User: An arginine near the end of the chain stands out at this site, lying in a helix beside a run of hydrophobic residues. The target is the putative DNA-binding transcriptional regulator AlpA from Microbacteriaceae, and the binder is a nanobody.

Target: MAQRTTPAGGEPAPLDPTRLDLTADGAPIMWTVEETAAFLGLTRHTLDVWRSSKAGGPVYVKIAGNRVRYFPADVRDWLIAQRRGS

Starting design: QVQLVESGGGLVQAGGSLRLSCVVSGSTISKYVTGWYRQAPGKQRELVAAVGSVGMTIYVDSVKGRFTISKDNAKKTVYLQMNSLKPEDTADYFCNLDDLATGSLNVWGQGTQVTVSS

Predicted complex (target, then binder):
């Protein structure tokens, strides 16, 4: 499994494999940058800038060819963190 | 003035079903993250499910396979179909509309109580 990266800094929490959504073949489901941005109501550019500037955003992975992907569980955890203290 | 009004809560036996509705006025919902949260007595409000602008969804692990979030952009309504209810699902359920891009719109409803008896 490619290494997960926290764009805002710090070590990512360990990802419990039982929290992964899986394809029919048992592989982890991952979202593209575009899919993640659309889910969050953001642009791809915003996520790209957050990763490059280490300014925020969900934990991500890089897969073959330097393509960025997100696990849905990590997007969920990030969304939860944005809403704490409400 | 954006307002969210939840409905559909009530008392149900374990194993039963309920369908929650959240009607939004004063805004569209199509481009925002919308979701359902719940709060049991003495606990923090927690995410249950969220749906994004293109219909992609997330769920917390404890409700996967049992709950389904959906929305109707034309009716400005967010739904939560809750099946196979357990006593642990007992809580106040709140819907939320959030503009994460600007942080300028983060609106909650007043909640609807769900009580699941054993």
């Amino acid at each position: 499994m490619a290494q997960r990266t926290t764009p805002a800094g710090g070590e990512p929490a360990p990802l419990d494999p039982t929290r992964l959504d899986l394809t029919a073949d048992g592989a982890p489901i991952m979202w593209t940058v575009e899919e993640t941005a659309a889910f969050l109501g953001l642009t791809r550019h915003t996520l790209d800038v957050w990763r490059s500037s280490k300014a925020g955003g969900p934990v991500y992975v890089k897969i073959a060819g330097n393509r960025v992907r997100y696990f849905p569980a990590d997007v969920r955890d990030w969304l939860i963190a944005q809403r704490r203290g409400s | 003035q954006v307002q969210l009004v939840e409905s559909g809560g009530g008392l149900v036996q374990a194993g039963g079903s309920l369908r929650l509705s959240c009607v939004v006025s004063g805004s569209t919902i199509s481009k925002y993250v919308t979701g359902w949260y719940r709060q049991a007595p003495g606990k923090q409000r927690e995410l249950v499910a969220a749906v994004g602008s293109v219909g992609m969804t997330i769920y917390v692990d404890s409700v996967k396979g049992r709950f389904t979030i959906s929305k109707d952009n034309a009716k400005k309504t967010v739904y939560l179909q809750m099946n196979s209810l357990k006593p642990e699902d007992t809580a106040d359920y709140f819907c939320n509309l959030d503009d994460l891009a600007t942080g300028s719109l983060n609106v909650w409803g007043q909640g609807t109580q769900v009580t699941v008896s054993s």

How do the two meet?

Expert: All structures and outcomes here are computed rather than measured, with each effect drawn from comparing predicted interfaces. Numbering runs sequentially along each chain, without an antibody scheme.

That arginine is target R83, met by binder Y37 and D98. The binder's CDR2 lies across target W31, E35, A38 and F39 and reaches R76, while binder V33 and L100 rest against target L40.

User: The first design changes the binder by V54L/D98E. V54 in CDR2 touches target A38, and D98 in CDR3 forms a salt bridge with target R83. What is the predicted consequence for binding?

Expert: Improvement. L54 still touches target A38, and E98 keeps the salt bridge. The longer side chains may reach the same partners more comfortably, though neither change can be credited alone. Both carry forward in the best design so far.

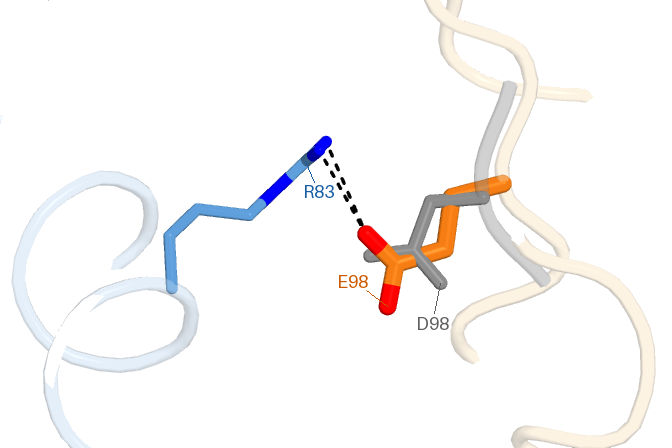
Binder change D98E is shown beside target R83, with the old side chain gray, the new one orange and the target blue. The close-ups each come from a single predicted structure, whose polar contacts are dashed; the text goes by what most predictions agree on, which may be fewer bonds.

User: Binder L100 in CDR3 rests against target L40. Would L100D be expected to outcompete the best design so far?

Expert: No, it would plausibly lose by a wide margin. No reliable binding arrangement emerges. The likely cause is that a short, charged side chain replaces a hydrophobic contact and is costly to remove from water. L100 stays.

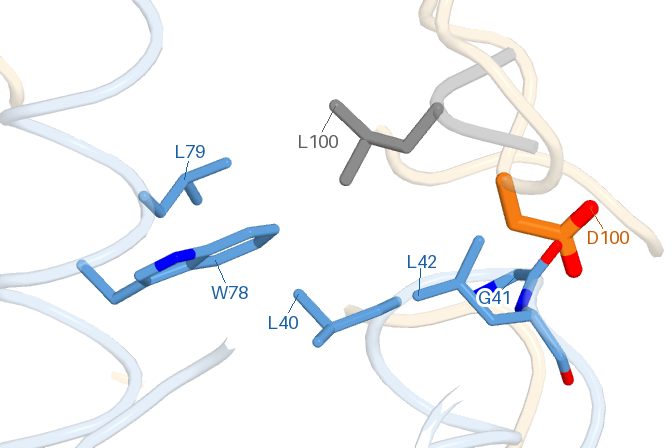
L100D is overlaid on the earlier design's pose, with target L40, G41, L42, W78 and L79.

User: Binder T57 only grazes target W31 and F39, while binder L100 contacts target L40. Briefly, how does T57F/L100F alter predicted binding?

Expert: It erodes predicted binding, and the nanobody's placement becomes uncertain. Either new ring might crowd the interface, but their effects cannot be separated. Neither change is kept.

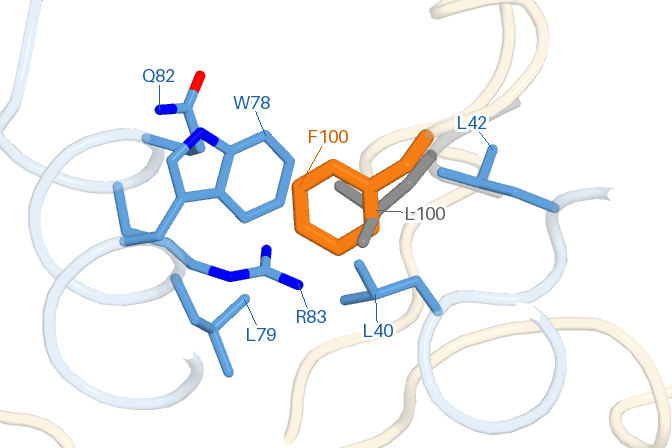
L100F is shown with target L40, L42, W78, L79, Q82 and R83.

User: Binder S53 hydrogen-bonds to the backbone of target A38 through both its side chain and its own backbone. Is S53N a predicted improvement or a regression?

Expert: Neither; it is modelled to perform on par. N53 keeps the bond between backbones and lies against target A38, which may offset the lost side-chain bond. S53 stays.

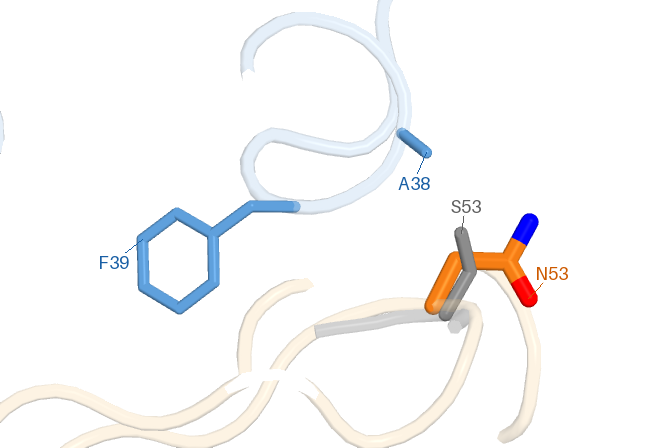
S53N is shown beside target A38 and F39.

User: Binder G52 lightly touches target A38 and F39, and binder A101 brushes target G41 and L42. Is G52S/A101Y predicted to bind more tightly or more loosely than the best design so far?

Expert: Much more loosely, in the prediction, with no dependable docking. Both changes enlarge small residues, so crowding is plausible at either position. Both are dropped.

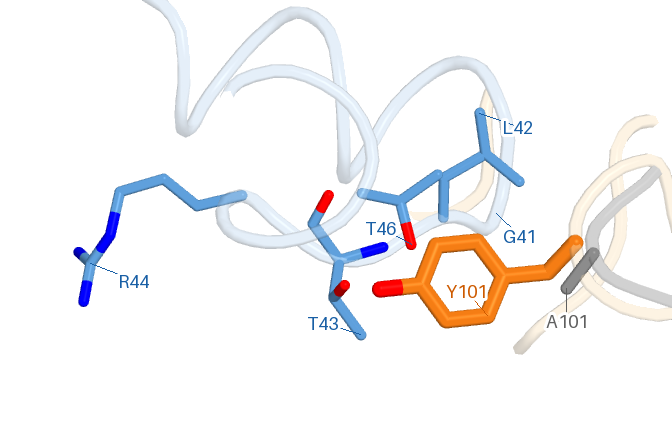
A101Y is overlaid on the earlier design's pose, with target G41, L42, T43, R44 and T46.

User: Binder N96 in CDR3 hydrogen-bonds to target R83, and binder A101 skims target G41 and L42. What is the computed verdict on N96S/A101I: tighter, looser or the same?

Expert: Far looser, as computed, and the complex is too uncertain to read. Serine may fall short of the arginine, or isoleucine may crowd the target loop; this pair cannot tell us which matters. Neither is kept.

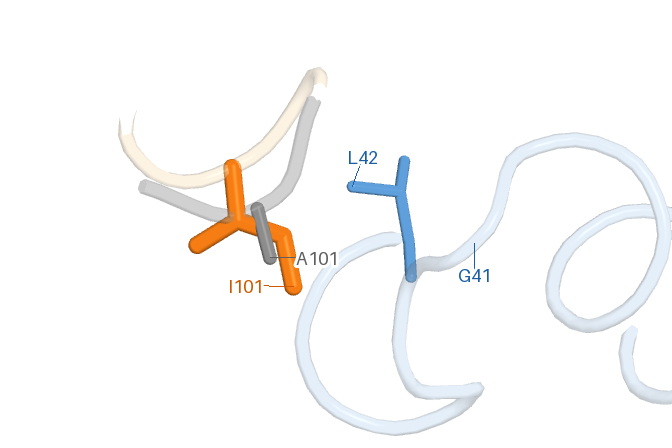
A101I is shown beside target G41 and L42.

User: Binder K31 in CDR1 has only a glancing contact with target G41. What verdict describes the predicted effect of K31T on binding?

Expert: None. T31 is just as marginal a neighbour of target G41, suggesting that lysine's length and charge contribute little at this edge. K31 stays.

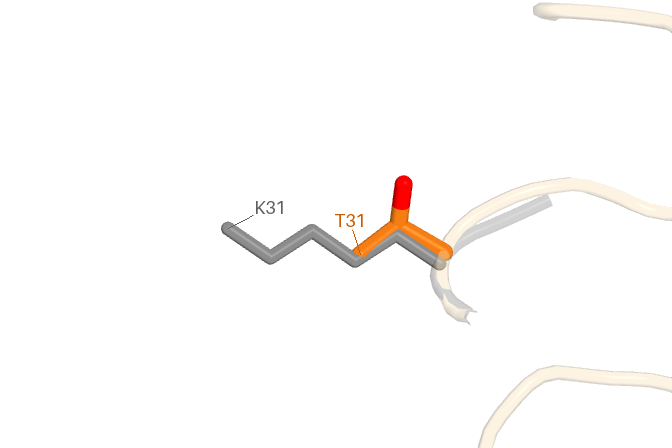
K31T is shown with no target residue near enough to draw.

User: Take G52S alone, at the binder glycine that grazes target A38 and F39. Would it be expected to outcompete the best design so far?

Expert: No, it would plausibly lose heavily, and no convincing complex is predicted. This change is enough to do the damage without A101Y. Glycine may let CDR2 approach the target helix closely, or adopt a backbone shape that other residues resist. G52 stays.

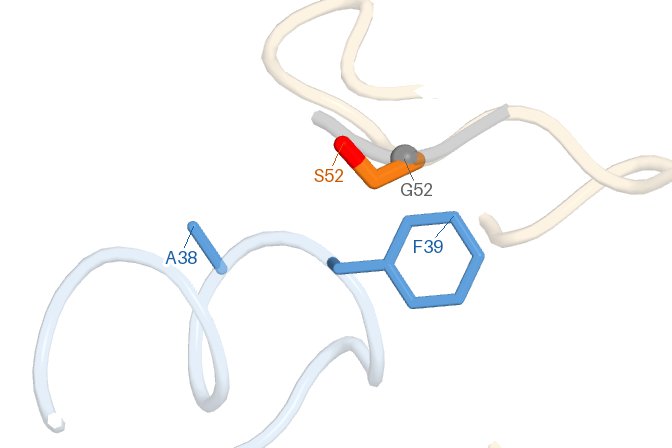
G52S is shown beside target A38 and F39.

User: With binder G52 close to target A38 and F39, and binder L100 against target L40, what does G52L/L100F do to predicted binding?

Expert: It sharply erodes predicted binding, leaving no trustworthy contacts to inspect. Given G52S, losing the glycine probably suffices, although the phenylalanine may contribute. Both changes are dropped.

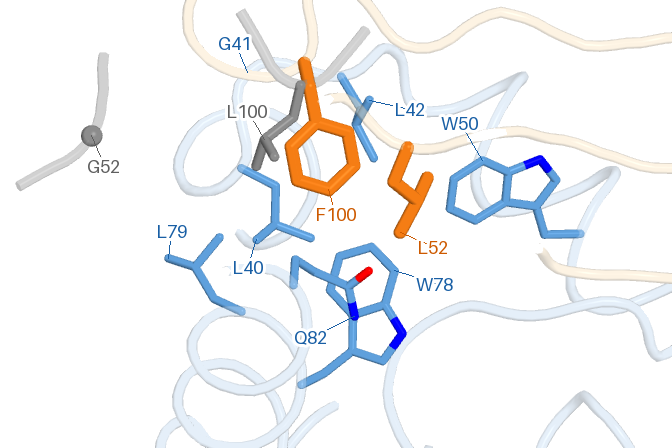
L100F and G52L are shown with target L40, G41, L42, W50, W78, L79 and Q82.

User: Binder L54 leans on target A38. For predicted binding, is L54N an improvement or a regression?

Expert: A predicted improvement. N54 hydrogen-bonds to the backbone of target E35 and touches both A38 and F39, although binder M56 loses its contact with target F39. The amide probably helps by supplying a bond that neither valine's nor leucine's side chain can make. N54 joins E98 in the best design so far.

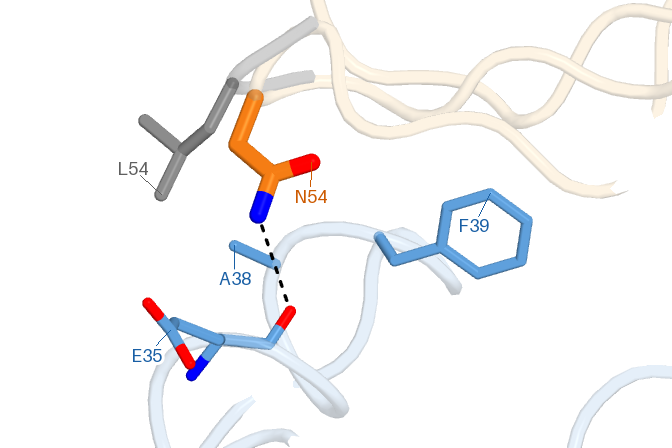
L54N is shown beside target E35, A38 and F39.

User: G52F/N96Q replaces the binder glycine bordering target A38 and F39 and the asparagine bonded to target R83. Is it modelled as a tighter or a looser binder?

Expert: It is modelled as far looser, with no settled position on the target. A large ring is unlikely to fit where even serine is poorly tolerated, though glutamine's share is unknown. Neither is kept.

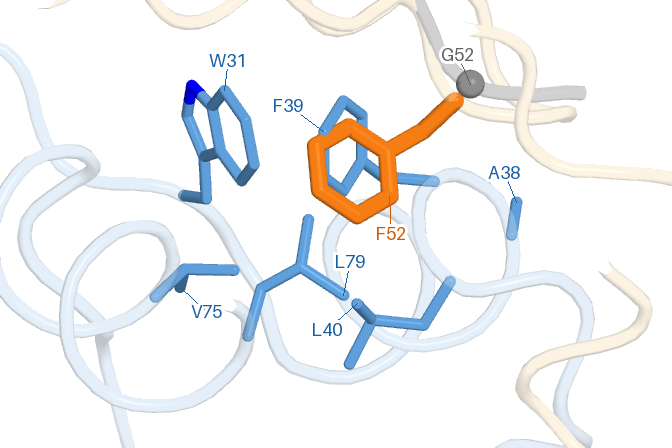
G52F is overlaid on the earlier design's pose, with target W31, A38, F39, L40, V75 and L79.

User: Binder S53 bonds to the backbone of target A38, and binder N96 to target R83. Is predicted binding with S53Y/N96P tighter, looser or the same?

Expert: Much looser, by prediction, and the docking is unreliable. Tyrosine may be too bulky against the helix, while proline removes a backbone hydrogen-bond donor and could distort the base of CDR3. Either could be responsible, and both are dropped.

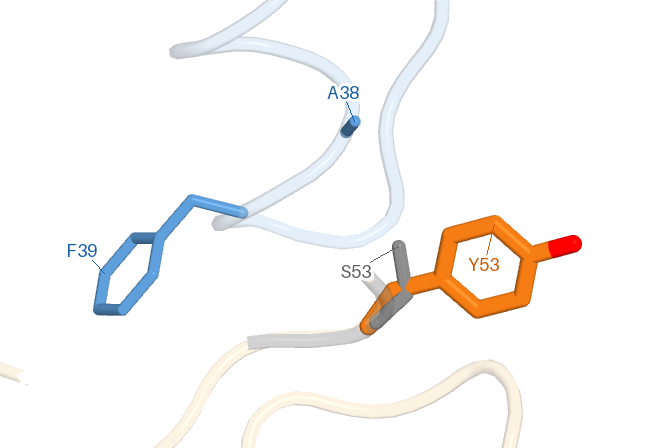
S53Y is shown beside target A38 and F39.

User: G52P puts proline at the binder position that brushes target A38 and F39. What follows for predicted binding?

Expert: Decline. The predicted drop is large, with no clear binding arrangement. Proline both adds bulk and restricts the backbone, so either proposed role for glycine could explain it. G52 stays.

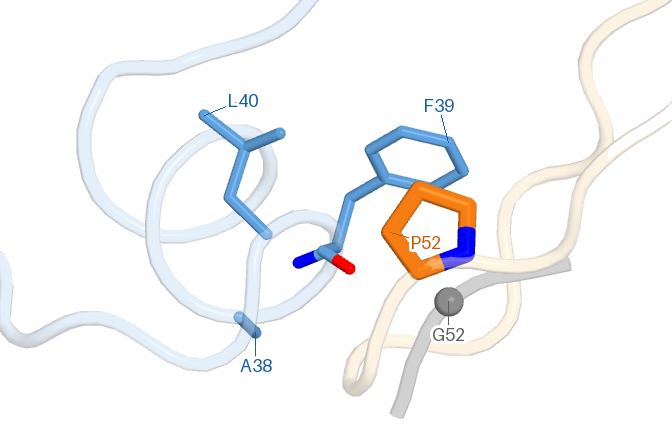
G52P is overlaid on the earlier design's pose, with target A38, F39 and L40.

User: Binder I58 in CDR2 lies against target W31, F39 and R76. Would I58T be expected to outcompete the best design so far?

Expert: Yes, plausibly it would. In the predicted complex, T58 gives up target F39 but still touches W31 and R76, and now hydrogen-bonds to R76. Threonine probably suits this mixed surface because it keeps a branched shape while offering the arginine a hydroxyl.

Contacts also shift elsewhere. Binder V33 gains target L79, binder Y37 gains target I80, and binder L47 moves from target I80 to R76. Binder S53 loses its backbone-to-backbone bond with target A38, and binder D61 its salt bridge with target R19. The benefit may therefore involve more than the new bond. T58 carries forward with N54 and E98.

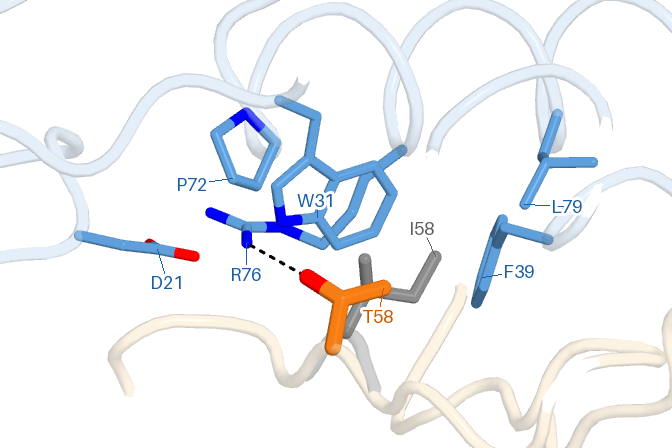
I58T is shown with target D21, W31, F39, P72, R76 and L79.

User: Binder S53 now bonds to the backbones of target A38 and F39, while binder N96 touches and bonds to target R83. How does S53N/N96D affect predicted binding?

Expert: It severely erodes predicted binding, and the nanobody cannot be placed with confidence. S53N was neutral in an earlier design, so the cause could be N96D, the combination, or less room for asparagine now that CDR2 has changed. Neither is kept.

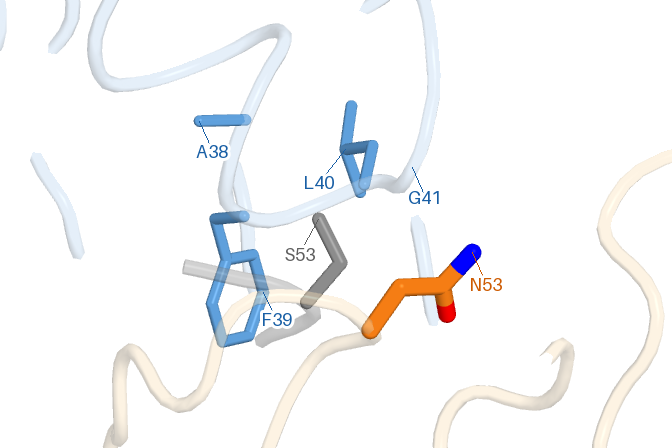
S53N is shown with target A38, F39, L40 and G41.

User: Binder G52 now just skims target F39. Is G52V a predicted improvement or a regression?

Expert: A large predicted regression, without a credible bound structure. Valine joins serine and proline in faring poorly as a single change, which suggests that this position needs glycine's small size or flexibility despite its faint contacts. G52 stays.

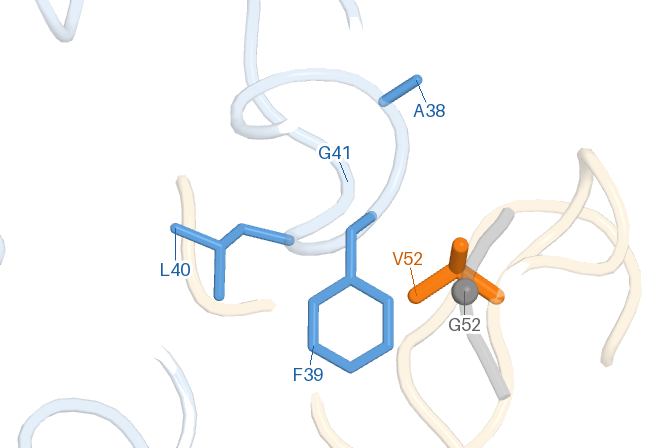
G52V is shown with target A38, F39, L40 and G41.

User: Binder N96 lies against target R83 and hydrogen-bonds to it. Is N96I predicted to be tighter or looser than the best design so far?

Expert: Neither; predicted affinity is about the same. I96 touches target R83 without the hydrogen bond, so that bond seems dispensable. Binder L47 takes over target I80 from binder Y37, and binder V33 loses target F39 and L79. This tolerance casts some suspicion on A101I in the earlier N96S/A101I design, without isolating it. N96 stays.

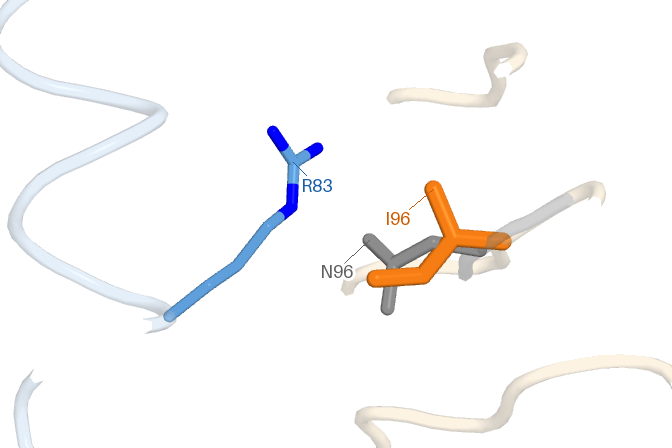
N96I is shown beside target R83.

User: N96D alone puts an acid in place of that same binder asparagine, bonded to target R83. What is the computed verdict: tighter, looser or the same?

Expert: About the same, as computed. D96 touches target R83 and forms a salt bridge with it, but binder Y37 loses its hydrogen bond to that arginine and its contact with target I80. Binder L47 gains target I80, and binder T58 gains target F39. The gains and losses may cancel, and N96 stays. N96D alone therefore does not account for the S53N/N96D result, which the contacts leave unexplained.

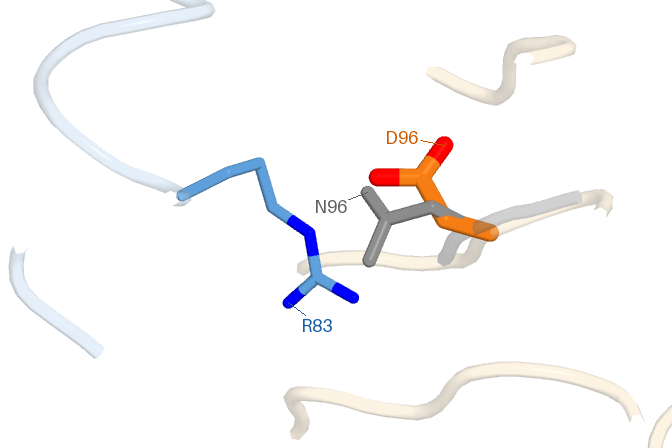
N96D is shown beside target R83.

User: Which design is best overall?

Expert: The one carrying V54N/I58T/D98E relative to the start. It is predicted to bind far better than the starting design, with moderate confidence in its modelled interface.

Final design: QVQLVESGGGLVQAGGSLRLSCVVSGSTISKYVTGWYRQAPGKQRELVAAVGSNGMTTYVDSVKGRFTISKDNAKKTVYLQMNSLKPEDTADYFCNLEDLATGSLNVWGQGTQVTVSS

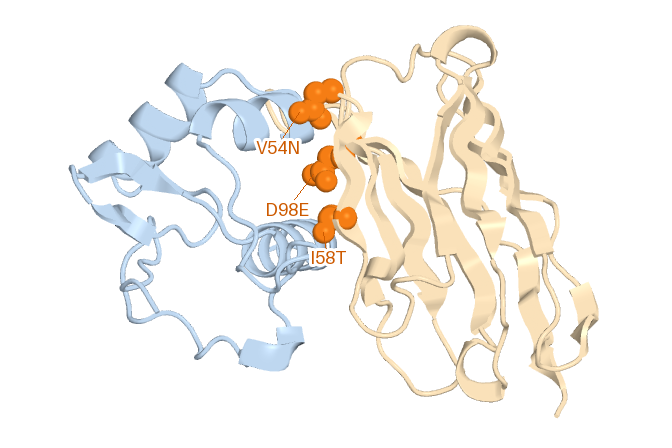
The whole final complex is shown with the target pale blue, the binder pale orange and the side chains that differ from the start as orange spheres.

User: What does this target want from a binder?

Expert: The predictions favor compact polar side chains in CDR2 that combine close contact with hydrogen bonds: binder N54 to the backbone of target E35, binder S53 to the backbone of target A38, and binder T58 to target R76, beside W31. They also favor hydrophobic cover for target L40, supplied by binder V33 and L100.

Target R83 is surrounded by binder Y37, N96, E98 and W108. An acid at binder position 98 supplies the salt bridge, though glutamate's advantage over aspartate is not isolated. Binder position 96 accepts asparagine, isoleucine or aspartate about equally, so an extra charge there brings no predicted gain.

Above all, the predictions favor keeping glycine at binder position 52 and avoiding aspartate at 100. They also argue against pairing S53N with N96D. Bulky residues at binder positions 53, 57 and 101, and phenylalanine at 100, deserve caution, although they appear only in paired changes.